# A minibinder for a bacterial TNase-like domain-containing protein

The target was a bacterial TNase-like domain-containing protein.

Target sequence: MRKMKQRRLGILLPAVLLWAVMSDPALSQGTHRVERVIDGDTVELKNGERVRLIGINTPETVHPFKSVEFFGKEAGEFTRRLAEGKRVRIVTDVQERDRYGRLLAYVFLEDGTFLNAELLKQGYATVSTHPPNVKYVKLFRKLERQARKKGIGLWGKR

Starting minibinder: SLEEEARRTYRKYKAARAAYYALVYAMDDDDDDDDDAYAIKQAAADVKEDYFHQLEETLERMRRQ

Here is the predicted structure of the unmutated complex.
Amino acid sequence: MRKMKQRRLGILLPAVLLWAVMSDPALSQGTHRVERVIDGDTVELKNGERVRLIGINTPETVHPFKSVEFFGKEAGEFTRRLAEGKRVRIVTDVQERDRYGRLLAYVFLEDGTFLNAELLKQGYATVSTHPPNVKYVKLFRKLERQARKKGIGLWGKR
Amino acid sequence: SLEEEARRTYRKYKAARAAYYALVYAMDDDDDDDDDAYAIKQAAADVKEDYFHQLEETLERMRRQ
């Protein structure tokens, strides 16, 4: 709230634009374009926001020394195939940002695909729960269990 | 040096990652509704993520040299 006063100096912004900036996460209308996929659970929007997918964790990618981590490249490629260059709907939970400043969100593709859930369903992610962001914990545990039982993705190495 | 620091952090990250996935692959049907099992797994994930971000910071500093 106090930081929006500093935007007061951008000053003659129309009320609609200021409202959209100040009420961004929970009341954001419309869609946001994904500029690029950082890794399987992290995307960057065209507006410069980095979005971390709530409730899931994909394997990390690490450069420059490293050969690709197991399944991290695959998870990133899956997310890229579904979301990069596409418009998405961003829905927040109770805590809107993590300690790294990333926007914490449930992400929906234009066709209704729930990206967070799809990564679990296809075995690209594991459940990662950080209270108070627990809206879909039961669903996510179920999807992870189903992927584990099917032996797909990450679970194919068991 | 920064390179030596990056290598040390990477080894810690790999160890934390190995510990995390050991817990992930040990999960079974009996653990699916066990909040404590998920909390232990999540704690390990957080350690791994901390080393990952620490490594990324060190690598970024190396690129700036």

All structures and binding outcomes described here were computed, not measured.

## The target's V62–F65 loop and R145 helix

The first variant changed binder Y to E at position 10 and V to T at 24. The bottom line was much poorer predicted binding than the starting design, our initial reference. In helix 1, Y10 had rested on target V62 and F65, and V24 on T126 and W155. The variant could not be placed reliably, but polar replacements plausibly suited these largely nonpolar patches badly.

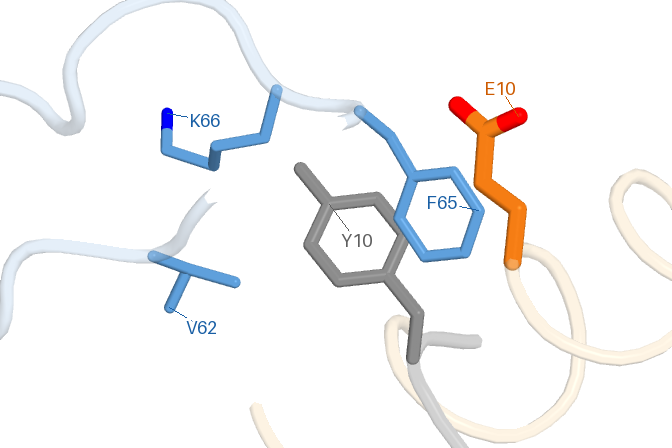
Y to E at 10, overlaid on the earlier pose near target V62, F65 and K66, with the old side chain gray, the new orange and target residues blue. In every panel, a dashed line is a polar contact in that particular model; only those that persist from model to model count as bonds in the text.

With Y to W at 13, D to Y at 32 and A to L at 45, the model reckoned the binder far stronger. W13 gave up a hydrogen bond to target E60 and lay against V62 and E69. Y32, in helix 2, traded salt bridges with target R145 and R148 for packing along both and E144, whose long side chains can cradle a ring. L45, in helix 3, reached target N57 and S128, where alanine had made no lasting contact. Added packing probably helped, though no edit was isolated. All three entered the reference.

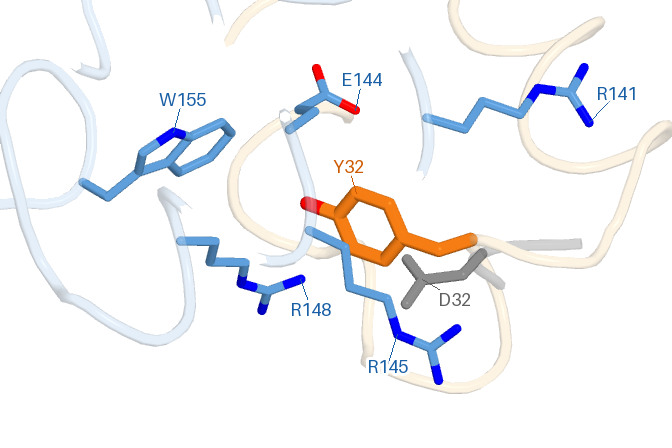
D to Y at 32, with target R141, E144, R145, R148 and W155.

For L to Y at 45, E to K at 49 and F to L at 52, the call was predicted binding sharply down. Binder E49 had sat near the like-charged target E60, so lysine looked reasonable. But tyrosine may have crowded the space beside target N57 and S128, and the F52 ring had covered E60 and V62. With no trustworthy pose, the cause stayed open.

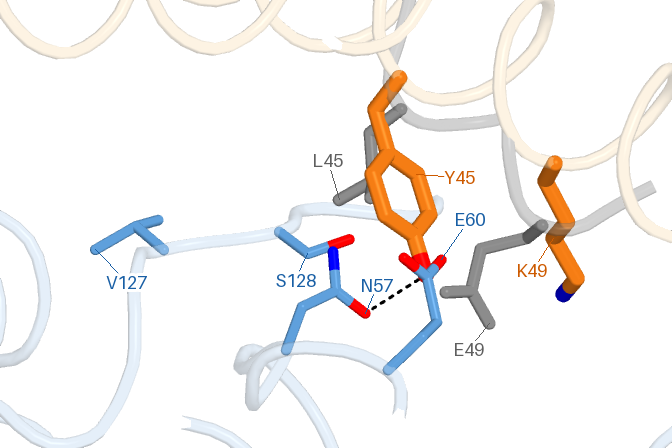
L to Y at 45 and E to K at 49, with target N57, E60, V127 and S128.

Grafting R to L at 7 and Y to E at 38 onto the reference greatly loosened its modelled grip. The binder shifted pose, with L7 meeting target A20 where R7 had met F65. Y38 had packed on target V127 and R141 and hydrogen-bonded to E144; glutamate held none of these.

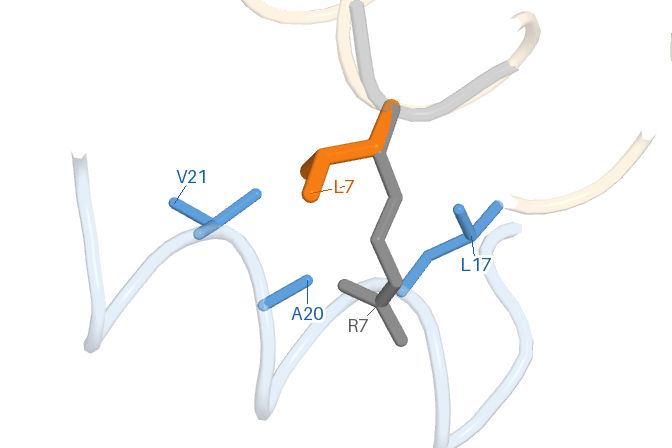
R to L at 7, with the old binder overlaid on the new pose near target L17, A20 and V21.

The variant with W to I at 13 and D to Y at 29 was predicted to lower affinity severely. It gave no dependable pose. The edits removed the broad ring against target V62 and E69 and the charge pairing with R145 and K149, and either loss could have mattered.

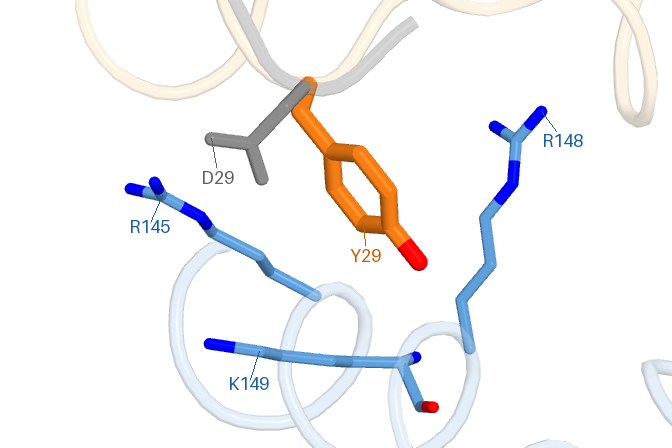
D to Y at 29, with target R145, R148 and K149.

## Along the binder's helix 3

After L to A at 55 and L to R at 59, the computed grip was about as tight as before. L55 had only grazed the target. R59 lost leucine's contact with target F65, but stayed against P64 and hydrogen-bonded to its backbone. This end of the helix seemed tolerant, and the reference stood.

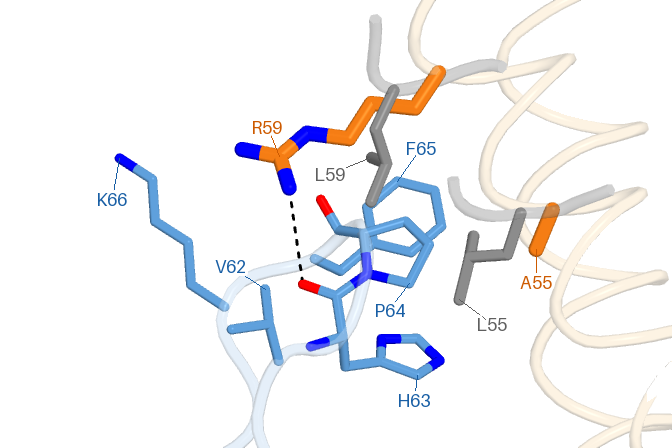
L to R at 59 and L to A at 55, beside the target loop from V62 to K66.

The bottom line on R to I at 7 with Y to E at 38 was far poorer predicted binding. Again the pose changed, and neither new residue found a stable contact. Suspicion fell on the repeated glutamate, which replaced a ring with a charge that target E144 could repel. However, both E38 variants also lacked binder R7.

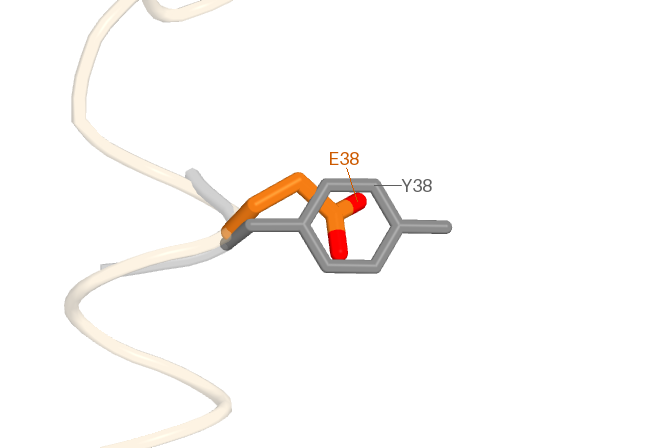
Y to E at 38, with the old binder overlaid on the new pose and no target residue near enough to draw.

By the model's reckoning, D to E at 46, F to Y at 52 and H to E at 53 made a much weaker binder. The longer E46 lost the hydrogen bond to target H130, and Y52 kept E60 but lost V62. E53 gained a salt bridge to target R99 and a hydrogen bond to Y100, which apparently could not compensate.

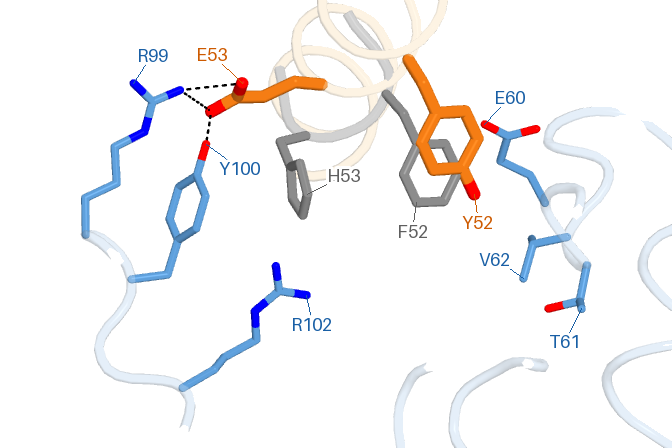
F to Y at 52 and H to E at 53, with target E60, V62, R99, Y100 and R102.

The call for D to T at 28, Y to F at 38 and L to R at 59 was predicted binding up. T28, in a loop, made no persistent contact, and R59 lay on target P64. F38 kept its packing on target V127 and R141, while the hydrogen bond to E144 passed to binder Y32. The hydroxyl at 38 thus appeared dispensable, though the gain could not be assigned to one edit. This became the reference.

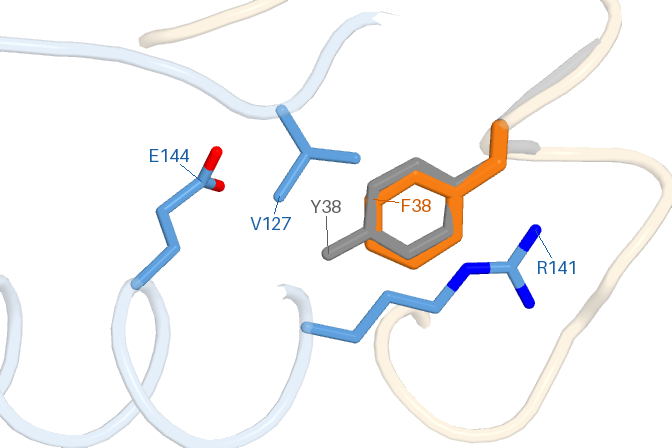
Y to F at 38, with target V127, R141 and E144.

## Around the target's W155 and S128

Grafting on Y to S at 25, Y to I at 32 and D to E at 35 loosened the predicted grip drastically, leaving no credible pose. Y25 had packed on target W155 and hydrogen-bonded to the L154 backbone, Y32 had bonded to E144 and R148, and D35 had paired with R141. Glutamate preserved that charge, so the two lost tyrosines seemed the likelier cause.

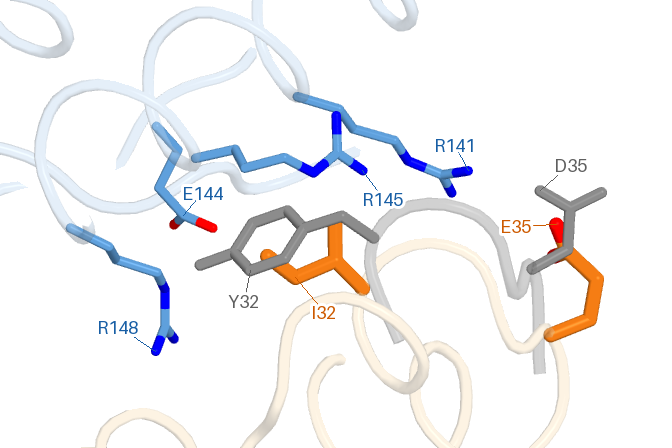
Y to I at 32 and D to E at 35, with target R141, E144, R145 and R148.

The variant with V to D at 24, Y to I at 25 and E to N at 49 was modelled as strongly affinity-lowering. D24 formed salt bridges with target R148 and R158 but came close to the like-charged E144. I25 lost the tyrosine's hold on target L154 and W155. N49 exchanged its proximity to target E60 for a hydrogen bond to N57. The damage near W155 probably outweighed these new polar contacts.

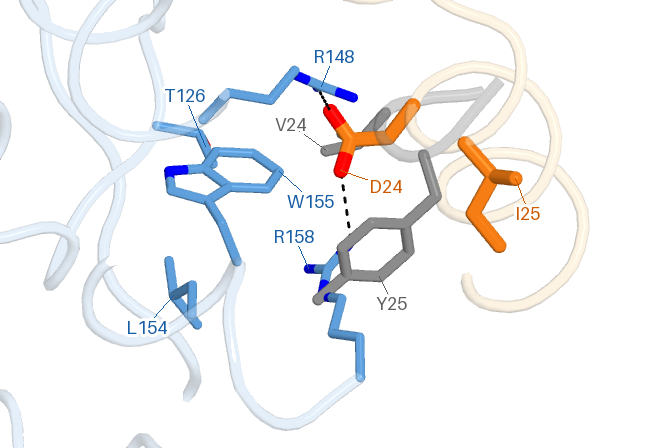
V to D at 24 and Y to I at 25, with target T126, R148, L154, W155 and R158.

With M to Y at 27, Q to A at 42 and H to L at 53, the expected grip was looser. Position 27 kept its backbone bond to target R148, and L53 still touched Y100. The clearest loss was at 42, where glutamine's amide had hydrogen-bonded to target S128, H130 and the T129 backbone, while alanine merely leaned on H130.

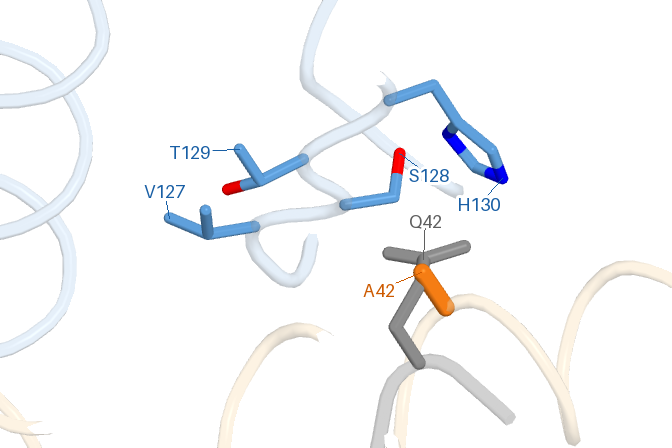
Q to A at 42, with target V127, S128, T129 and H130.

For K to R at 41 and Y to F at 51, the bottom line was improved predicted binding. R41 kept the salt bridge to target E144 and added a hydrogen bond to the V127 backbone, as arginine's several donors allow, although binder F38 slipped off V127. Neither ring at 51 engaged the target consistently, making arginine the likelier contributor. Both edits joined the reference.

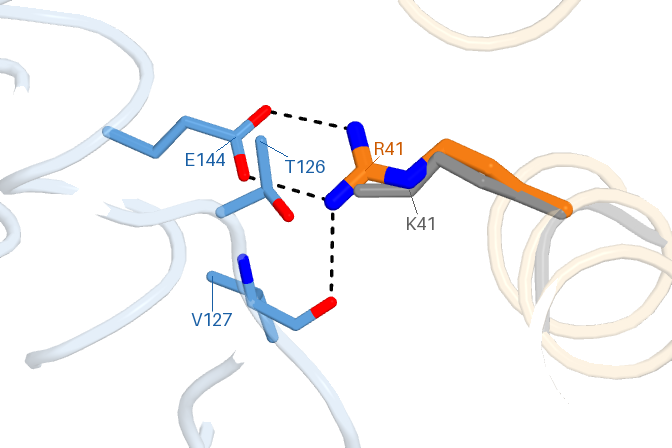
K to R at 41, with target T126, V127 and E144.

## The binder's charged and polar contacts

The model rated A to T at 26 with D to A at 50 about level with the reference, which was retained. Position 26 only brushed target R148 either way. A50 gave up the salt bridge to target R99, suggesting that this pair contributed little.

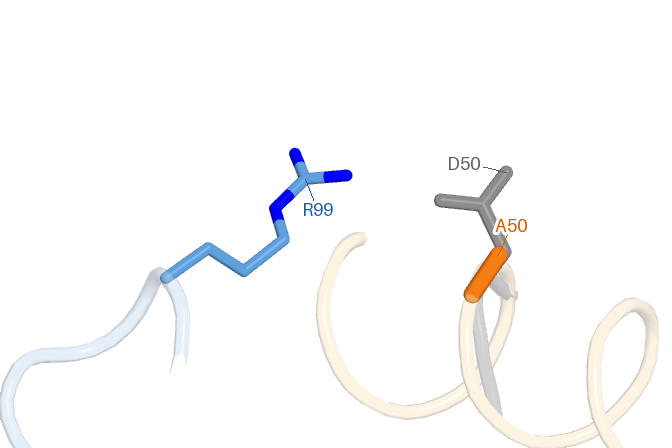
D to A at 50, with target R99.

For D to S at 29 and D to I at 46, the call was predicted binding down. S29 hydrogen-bonded to target R145 but could not replace the salt bridges to R145 and K149. I46 had no polar group to offer target H130. Either loss could explain the decline.

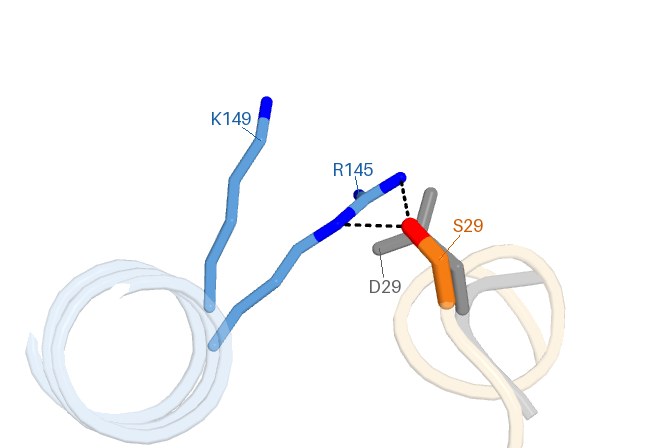
D to S at 29, with target R145 and K149.

Grafting on L to K at 45, D to Y at 46 and D to S at 50 greatly loosened the computed grip. K45 kept its packing and hydrogen-bonded to target S128, but brought positive charge close to target R52. Y46 and S50 lost target H130 and R99, respectively. Since removing D50 had been tolerated, 45 and 46 were the stronger suspects.

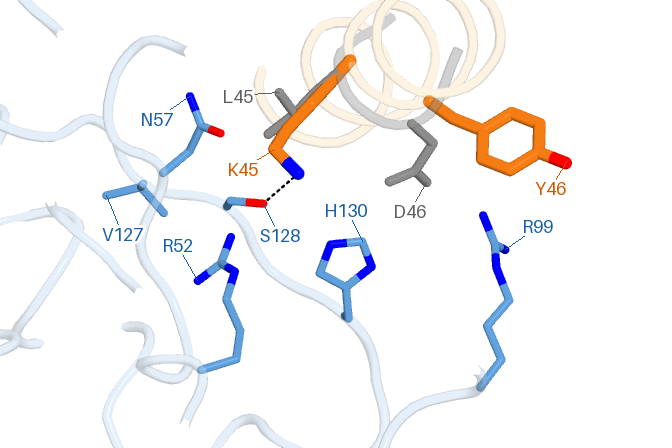
L to K at 45 and D to Y at 46, with target R52, N57, R99, S128 and H130.

The variant with Y to E at 20 and R to A at 41 was predicted to cut affinity heavily. E20 lost tyrosine's hydrogen bond to target T126 and scarcely reached N57, while A41 abandoned both V127 and E144. Both edits stripped contacts from the same region, and their effects could not be separated.

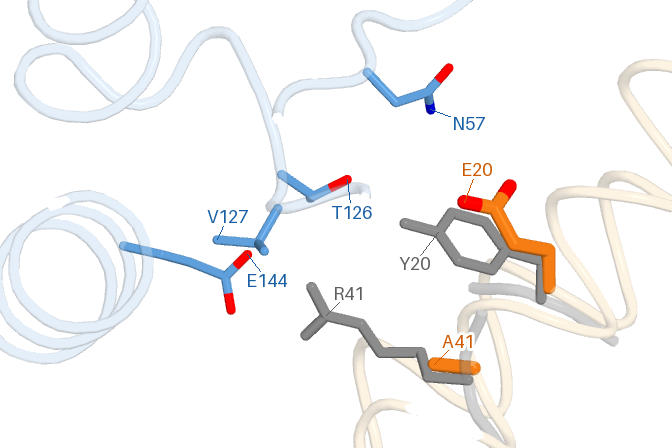
Y to E at 20 and R to A at 41, with target N57, T126, V127 and E144.

## The assembled interface

The best design was the reference established by the edits at 41 and 51. It carried W13, T28, Y32, F38, R41, L45, F51 and R59, had a confidently modelled interface, and was predicted to bind far better than the start.

Final sequence: SLEEEARRTYRKWKAARAAYYALVYAMTDDDYDDDDAFAIRQAALDVKEDFFHQLEETRERMRRQ

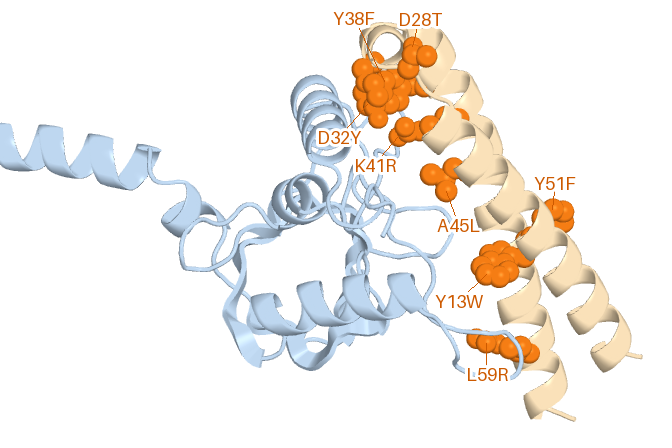
The final complex, with the target pale blue, the binder pale orange and side chains differing from the start as orange spheres.

Although edits were always tested in groups, the predictions favored a consistent pattern. Binder positions 32 and 38 suited aromatic rings against the target's R141–R148 helix, with arginine at 41 linking target E144 to the V127 backbone. Near target T126 and W155, they favored tyrosines at 20 and 25 and valine at 24. Glutamine at 42, leucine at 45 and aspartate at 46 complemented target N57 and S128–H130, while aspartate at 29 met R145 and K149. Rings at 10 and 52 lay along the target's E60–P64 loop; W13 also came with a predicted gain, though it kept no clear contact in the final model.

Binder positions 26, 50, 55 and 59 appeared tolerant. The predictions argued against acids at 10, 20, 24 or 38, lysine or tyrosine at 45, and shortening 25, 41 or 42, even when a variant gained salt bridges elsewhere.